Scientist: The target is the U6 snRNA-associated Sm-like protein LSm4 from Basidiomycota: MTVLTLIEERGRAQLVELKNGETFNGHLVACDNFMNLTIKEVYQTSADGERFWKLPEAYIRGNNIKYIRVAEQ

The starting nanobody, numbered sequentially, is: QVKLQESGGGLVQPGESLTLSCAVSVRDFSAYRLGWYRQAPGKQREMVASITLFGVTYYLDSVKGRFTVSRDNTKNTVKLQMNSLKPEDTAIYYCNAKTLRDGEQVDYWGQGTQVTVSS

Computed backbone of the complex, before any changes:
């Protein structure tokens, strides 16, 4: 996943999985050259999938990201 | 009042398949996370599979590739397809629904359905 690909996905629902296994599902607002992401309307899920929280937004450091994909509707 | 009703449990031979189904009586089913837990005698209950509002799935490592969770938002059901069943899959399987109320997670549970895989 490149920065240019993420710029094209702004406004779309994204699933971000971190290296620690947590996931964030929300709408990508911003992405910088280091893959740092700002995501809105976020559902954060614990690594085991048992706990979740809703956040108005989240900032995710690129070096913590395992992968990103567009969440299916 | 939230009600969960499981079905599809039974006795099967190793290598066979079962489909569990759970009917969830709620007004806003699409706002729930759905899942399946199981508990064998003498063991702690464990999450087997779950599916989020967005269709993202989570699985216990020992069932990955064999079990598939799915949801049908028009029928208010969540299903667990269990393939290649093994004796160690023997347990009571519970349907679980999770939502947020005032920012706090709330869990609802079914009564459970027995799955027995003979040895």
């Amino acid at each position: 996943m490149t920065v240019l690909t993420l710029i094209e996905e702004r406004g779309r629902a994204q699933l971000v999985e971190l290296k620690n296994g947590e996931t964030f599902n929300g709408h990508l607002v911003a992405c910088d050259n280091f893959m740092n992401l700002t995501i809105k309307e976020v559902y954060q899920t614990s690594a085991d999938g048992e706990r979740f929280w809703k956040l108005p937004e989240a900032y995710i450091r690129g070096n913590n990201i395992k992968y990103i994909r567009v969440a299916e509707q | 009042q939230v009600k969960l009703q499981e079905s599809g449990g039974g006795l099967v031979q190793p290598g066979e398949s079962l489909t569990l189904s759970c009917a969830v009586s709620v007004r806003d089913f699409s706002a729930y996370r759905l899942g399946w837990y199981r508990q064998a005698p003498g063991k702690q209950r464990e999450m087997v599979a779950s599916i989020t509002l967005f269709g993202v799935t989570y699985y216990l490592d020992s069932v990955k590739g064999r079990f598939t969770v799915s949801r049908d938002n028009t029928k208010n059901t969540v299903k667990l397809q269990m393939n290649s069943l093994k004796p160690e899959d023997t347990a009571i399987y519970y349907c679980n629904a999770k939502t947020l109320r005032d920012g706090e997670q709330v869990d609802y549970w079914g009564q459970g359905t027995q799955v027995t895989v003979s040895s």

Colleague: All structures and outcomes here are computed rather than measured, with binding changes reflecting how a structure prediction model scores each interface.

Scientist: What does Q105W in the nanobody's CDR3 do?

Colleague: Predicted binding is far weaker. Q105 hydrogen-bonds to the backbone of target E50 and F52 and lies against R51 and F52. The mutant cannot be placed reliably, perhaps because a bulky indole cannot reproduce the amide's bonds.

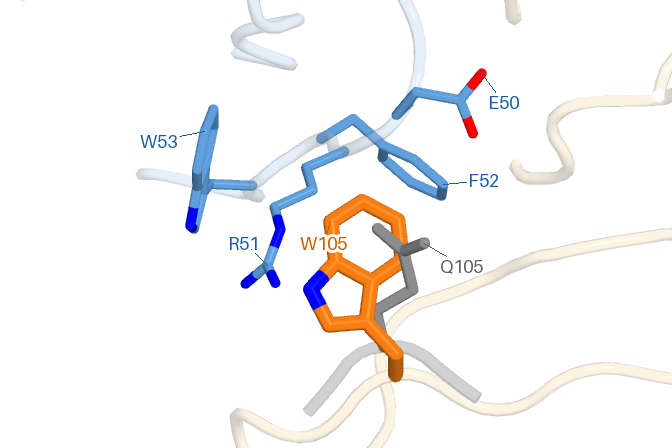
Q105W near target E50, R51 and F52, with the old side chain gray, the new one orange and target residues blue. Dashes in these pictures mark polar contacts in a single prediction; the text counts only contacts that most of the models share.

Scientist: And F54I/Y58F/Q105Y?

Colleague: That is predicted to be strongly deleterious, with an uncertain binding mode. In CDR2, F54 normally rests against target N25 and Y43, while Y58 hydrogen-bonds to target T23. Y58 loses its hydroxyl and Q105 its amide, but the blame cannot be divided.

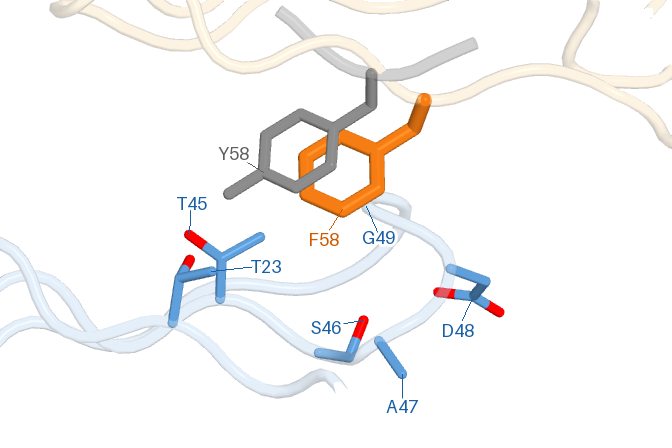
Y58F near target T23, T45 and G49.

Scientist: What about F54I alone?

Colleague: It is predicted to be neutral. Isoleucine keeps the contact with target N25, though both it and neighboring L53 lose target Y43. An aromatic ring seems dispensable here, and the baseline stays the starting design.

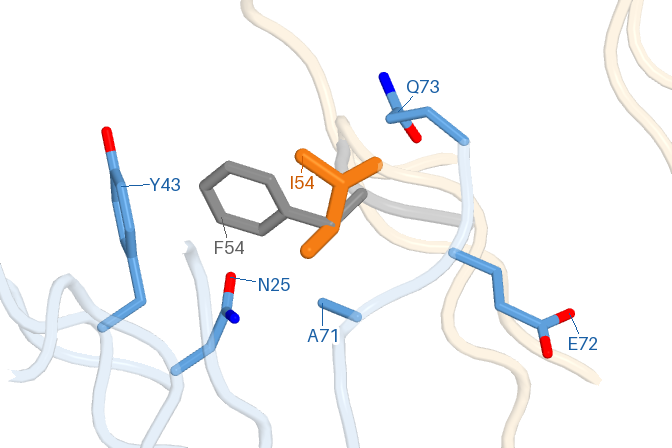
F54I near target N25 and Y43.

Scientist: How does R33L/F54W/Q105W fare?

Colleague: It is inferior by the score. R33, in CDR1, hydrogen-bonds to target T45 and contacts target F52, and leucine cannot make that bond. No dependable pose emerges, and Q105W, already unfavorable alone, could account for the loss.

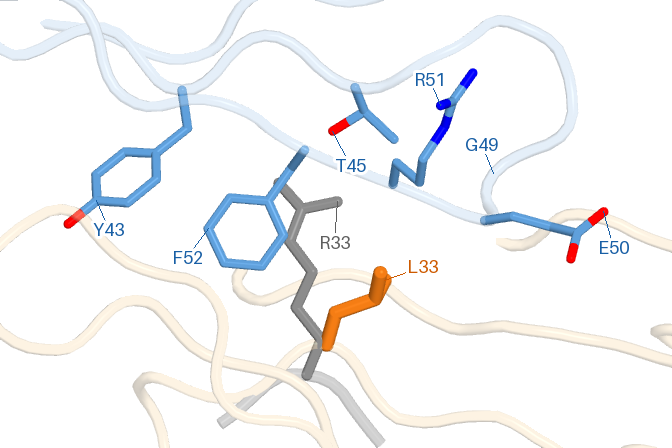
R33L near target T45 and F52.

Scientist: And R33V/L100Y/Q105A?

Colleague: Predicted binding is much weaker, with no trustworthy placement. The mutant removes the hydrogen-bonding groups of R33 and Q105 and enlarges L100, the CDR3 residue lying against target F52 and K54. Any of these could matter.

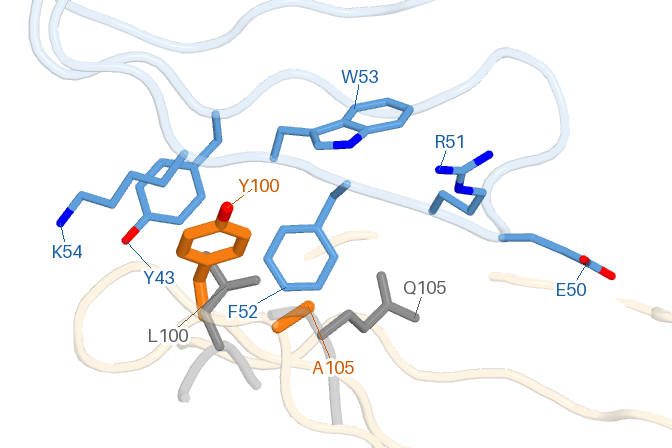
L100Y and Q105A near target E50, F52 and K54.

Scientist: What happens with F54R?

Colleague: Predicted binding is stronger. Arginine retains the contact with target Y43 and adds hydrogen bonds to the backbone of target N25 and E41. Its long chain and polar tip plausibly suit a site offering both a ring and backbone carbonyls. Some packing shifts elsewhere, including a lost contact between M47 and target E50. This becomes the baseline.

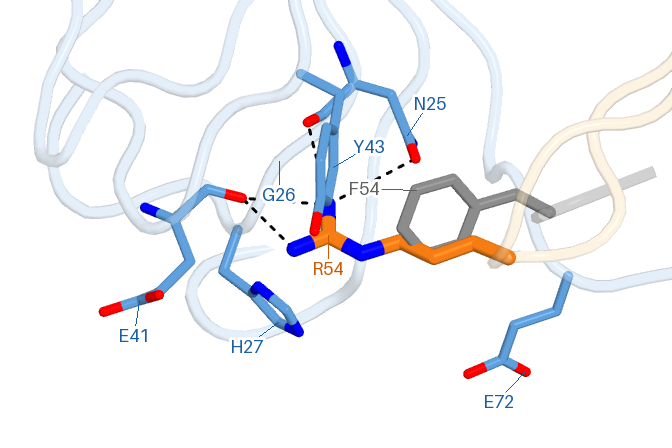
F54R near target N25, E41 and Y43.

Scientist: What does R33Y/G55I/L100K do on that baseline?

Colleague: It is predicted to be deleterious. Y33 still hydrogen-bonds to target T45, and I55 in CDR2, like the glycine, only grazes target Q73. K100 gains a bond to the target F52 backbone but loses target K54, where like charges might repel. Losing glycine's flexibility could also hurt, but neither effect is isolated.

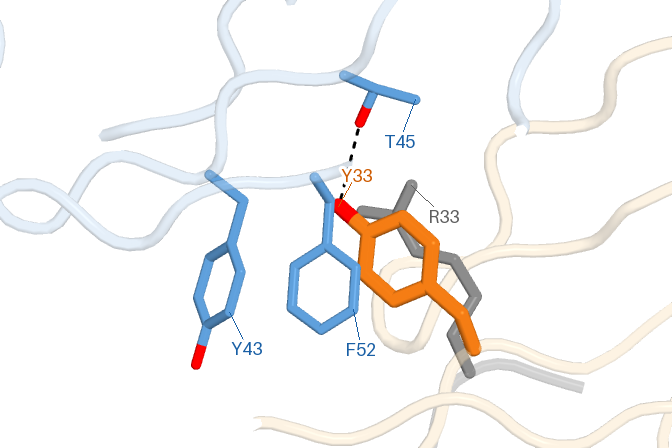
R33Y near target T45 and F52.

Scientist: And R33G?

Colleague: Predicted binding is essentially unchanged, so the baseline keeps R33. Glycine gives up the bond to target T45 and the contact with target F52. Meanwhile L53 reaches target F52, M47 regains target E50 and R54 settles against target N25, which may compensate.

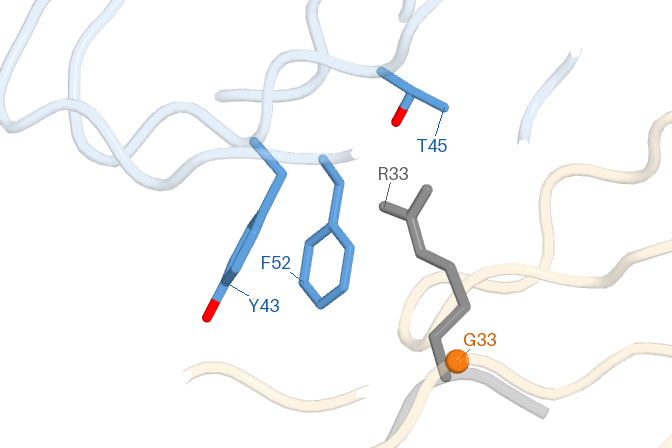
R33G near target T45 and F52.

Scientist: How about V56N/T99Q/L100P?

Colleague: That mutant is far inferior by the score, and its pose is unresolved. V56 in CDR2 had a hydrophobic contact with target L15, while T99 in CDR3 only brushed target F52. Asparagine makes the first site polar, and proline could distort CDR3 where L100 meets the target. Either is a possible cause.

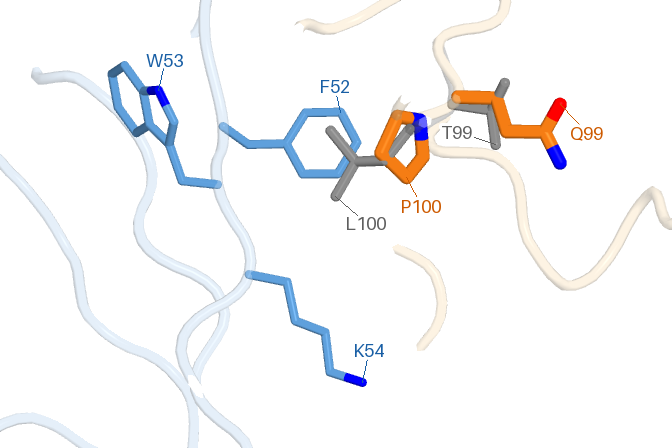
L100P and T99Q, laid onto the earlier design's pose, near target F52, W53 and K54.

Scientist: What does R33I give?

Colleague: Much weaker predicted binding, and no reliable pose. Losing arginine's contacts with target T45 and F52 is an insufficient explanation, since glycine loses them too. More likely, a side chain branched close to the backbone fits poorly.

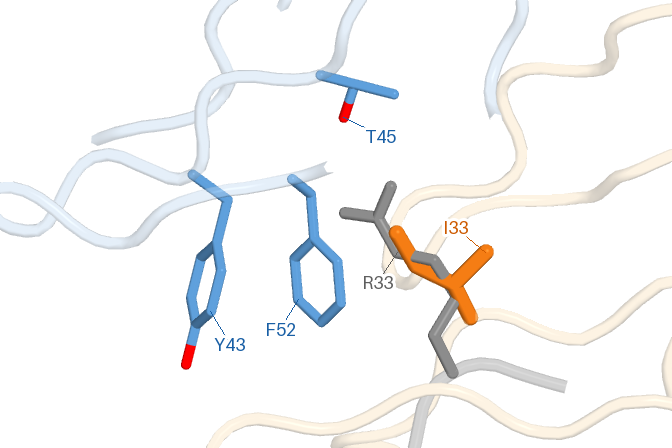
R33I near target Y43, T45 and F52.

Scientist: And Y58F by itself?

Colleague: It is predicted to be neutral and is not kept. The bond to target T23 disappears, and the ring only skims target L15 and T23. K98 in CDR3 gains a salt bridge with target E50, possibly offsetting the loss.

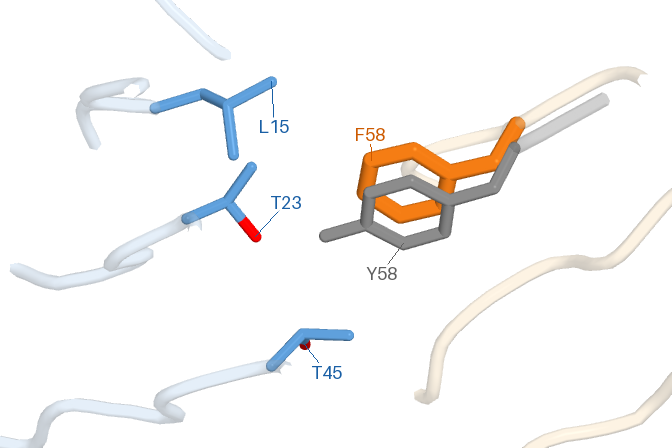
Y58F near target L15, T23 and T45.

Scientist: What about R33K/G55V/L100E?

Colleague: Predicted binding is far weaker, with the docking left uncertain. Lysine replaces the group bonded to target T45, valine stiffens CDR2, and glutamate puts a charge where leucine met target F52. Their separate effects are unknown.

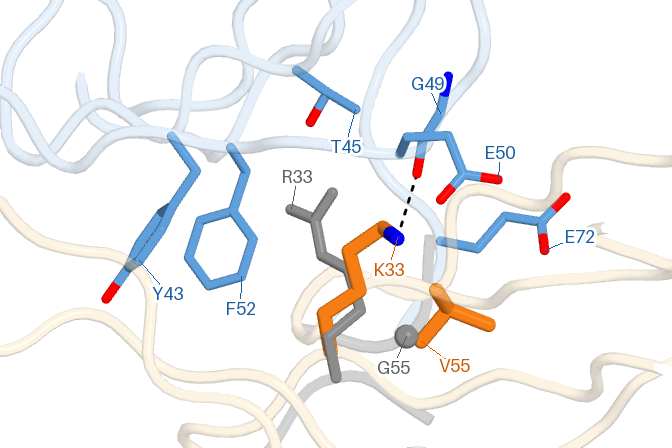
R33K and G55V near target T45, F52 and E72.

Scientist: And T57P/K98R/L100I?

Colleague: It is predicted to be highly deleterious and cannot be positioned confidently. K98 and L100 both lay against target F52, so even conservative swaps might disturb that fit. T57 had no lasting target contact, but proline could reshape CDR2.

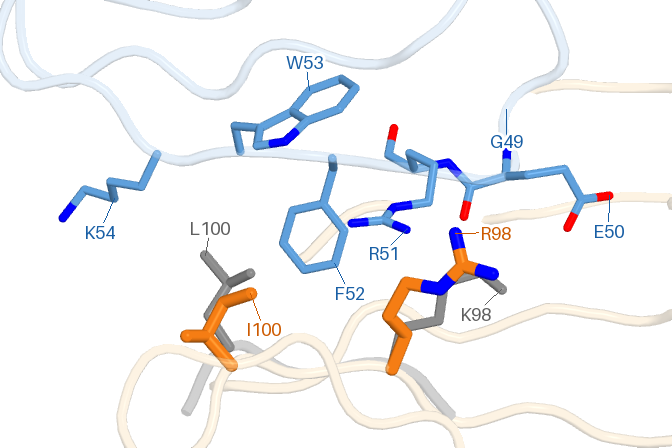
L100I and K98R, laid onto the earlier design's pose, near target E50, F52 and K54.

Scientist: How does R33N/R54T/L100M compare?

Colleague: It is inferior by the score. N33 still touches target F52 but loses the bond to target T45, and M100 trades target K54 for W53. T54 contacts target N25 without arginine's backbone bonds or its reach to target Y43, a plausible but unseparated cost.

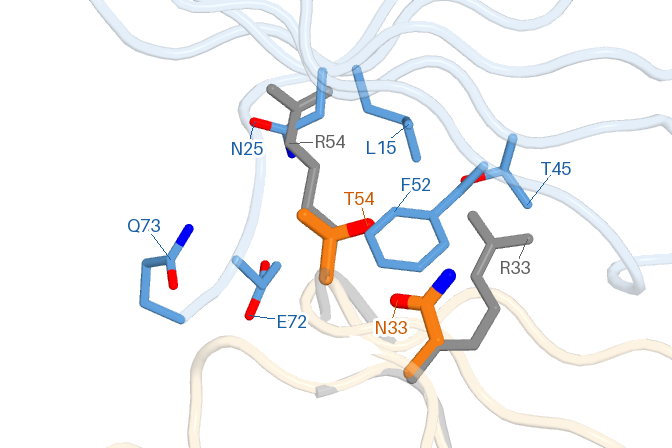
R54T and R33N, with the old binder laid onto the new pose, near target N25, T45 and F52.

Scientist: What does Y58E do?

Colleague: Predicted binding is much weaker, and no pose is dependable. Tyrosine lay against target T23 and T45. Since phenylalanine is tolerated, the likely problem is losing the ring or bringing negative charge toward the target loop carrying D48 and E50.

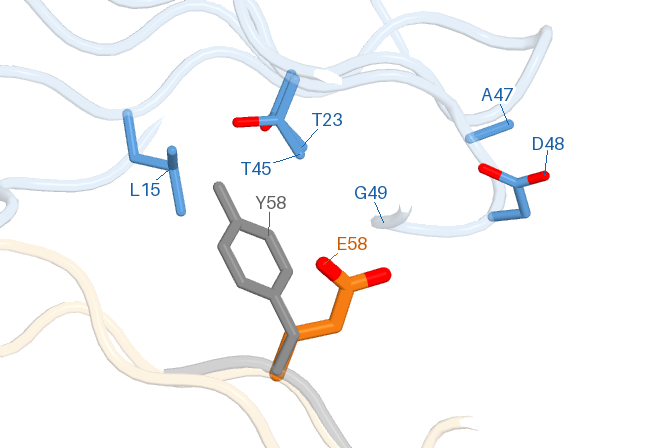
Y58E, laid onto the earlier design's pose, near target T23, T45 and D48.

Scientist: And T99V?

Colleague: It is predicted to be beneficial and joins F54R in the baseline. Valine, like threonine, hardly meets target F52, but neighboring L100 gains contact with target W53. The effect is probably indirect, with a methyl in place of a hydroxyl adjusting how CDR3 sits.

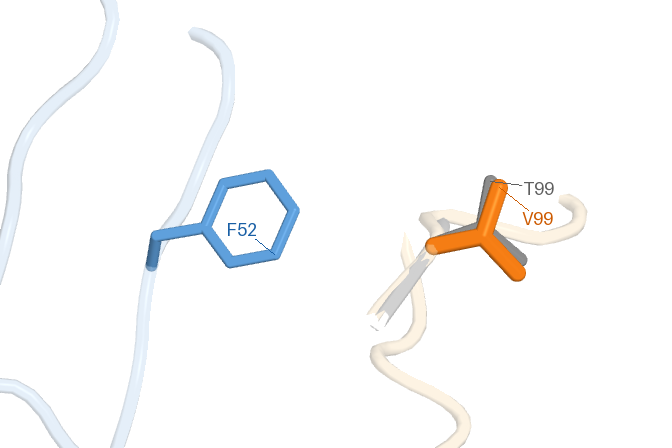
T99V near target F52.

Scientist: What about L53P?

Colleague: Predicted binding is weaker. L53 in CDR2 rested against target Y43, and proline makes no steady contact. That contact also vanishes in the neutral F54I mutant, so proline's backbone constraint may contribute.

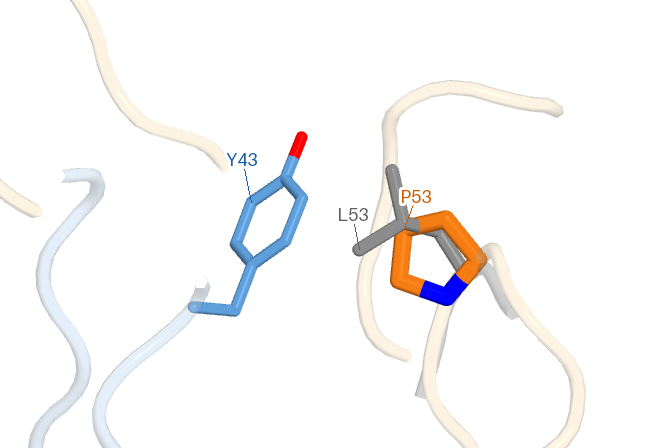
L53P near target Y43.

Scientist: And R33M/T52N/R54F?

Colleague: It is superior by the score and becomes the baseline, with a shifted pose. M33 gives up the bond to target T45 but lies against target T45, R51 and F52. In CDR2, T52 had no steady contact, whereas N52 hydrogen-bonds to target N25 and T45. The restored F54 loses arginine's backbone bonds and rests against target N25 and Y43. S50 also gains a bond to the target G49 backbone. Asparagine may take over the polar role while flexible methionine fills space, but no mutation can be credited alone.

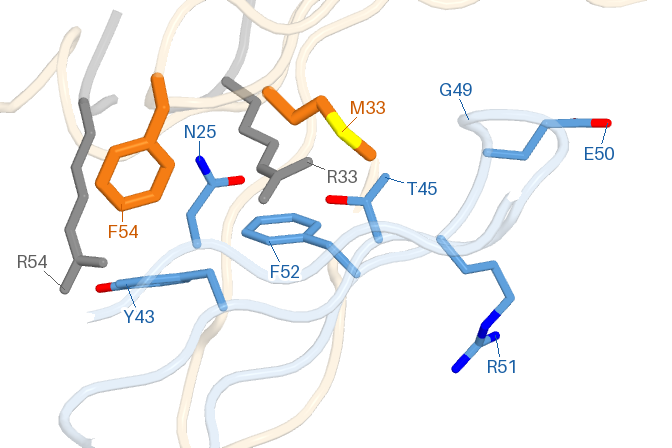
R54F and R33M near target N25, Y43, T45 and F52.

Scientist: Which design is best overall?

Colleague: The one carrying R33M/T52N/T99V relative to the start, with far stronger predicted binding and a confidently modelled interface: QVKLQESGGGLVQPGESLTLSCAVSVRDFSAYMLGWYRQAPGKQREMVASINLFGVTYYLDSVKGRFTVSRDNTKNTVKLQMNSLKPEDTAIYYCNAKVLRDGEQVDYWGQGTQVTVSS

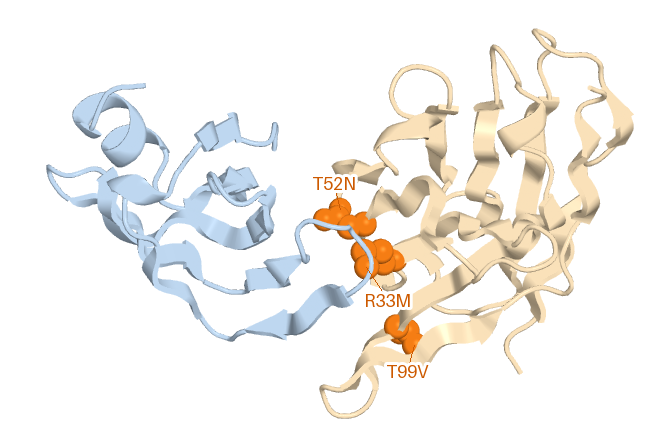
The final complex, with the target pale blue, the binder pale orange and side chains differing from the start as orange spheres.

Scientist: So what does this target want from a binder?

Colleague: The predictions favor surrounding target F52, here with binder M33, L53, K98, L100 and Q105, and hydrogen-bonding to the nearby loop and strand. Q105 bonds to the backbone of target E50 and F52, and every mutant replacing it fares worse. Framework Y37 and M47 also engage target E50, while valine at binder 99 appears to help L100 reach target W53.

Along the target strands, they favor an aromatic ring at binder 58 and either phenylalanine or arginine at binder 54, beside target N25 and Y43. The best combination also has hydrophobic V56 against target L15 and the amide of N52 bridging target N25 and T45.

They disfavor tryptophan at binder 105, isoleucine at 33, glutamate at 58 and proline at 53. Replacing binder G55 or L100 also looks risky, though those mutations appear only in combinations.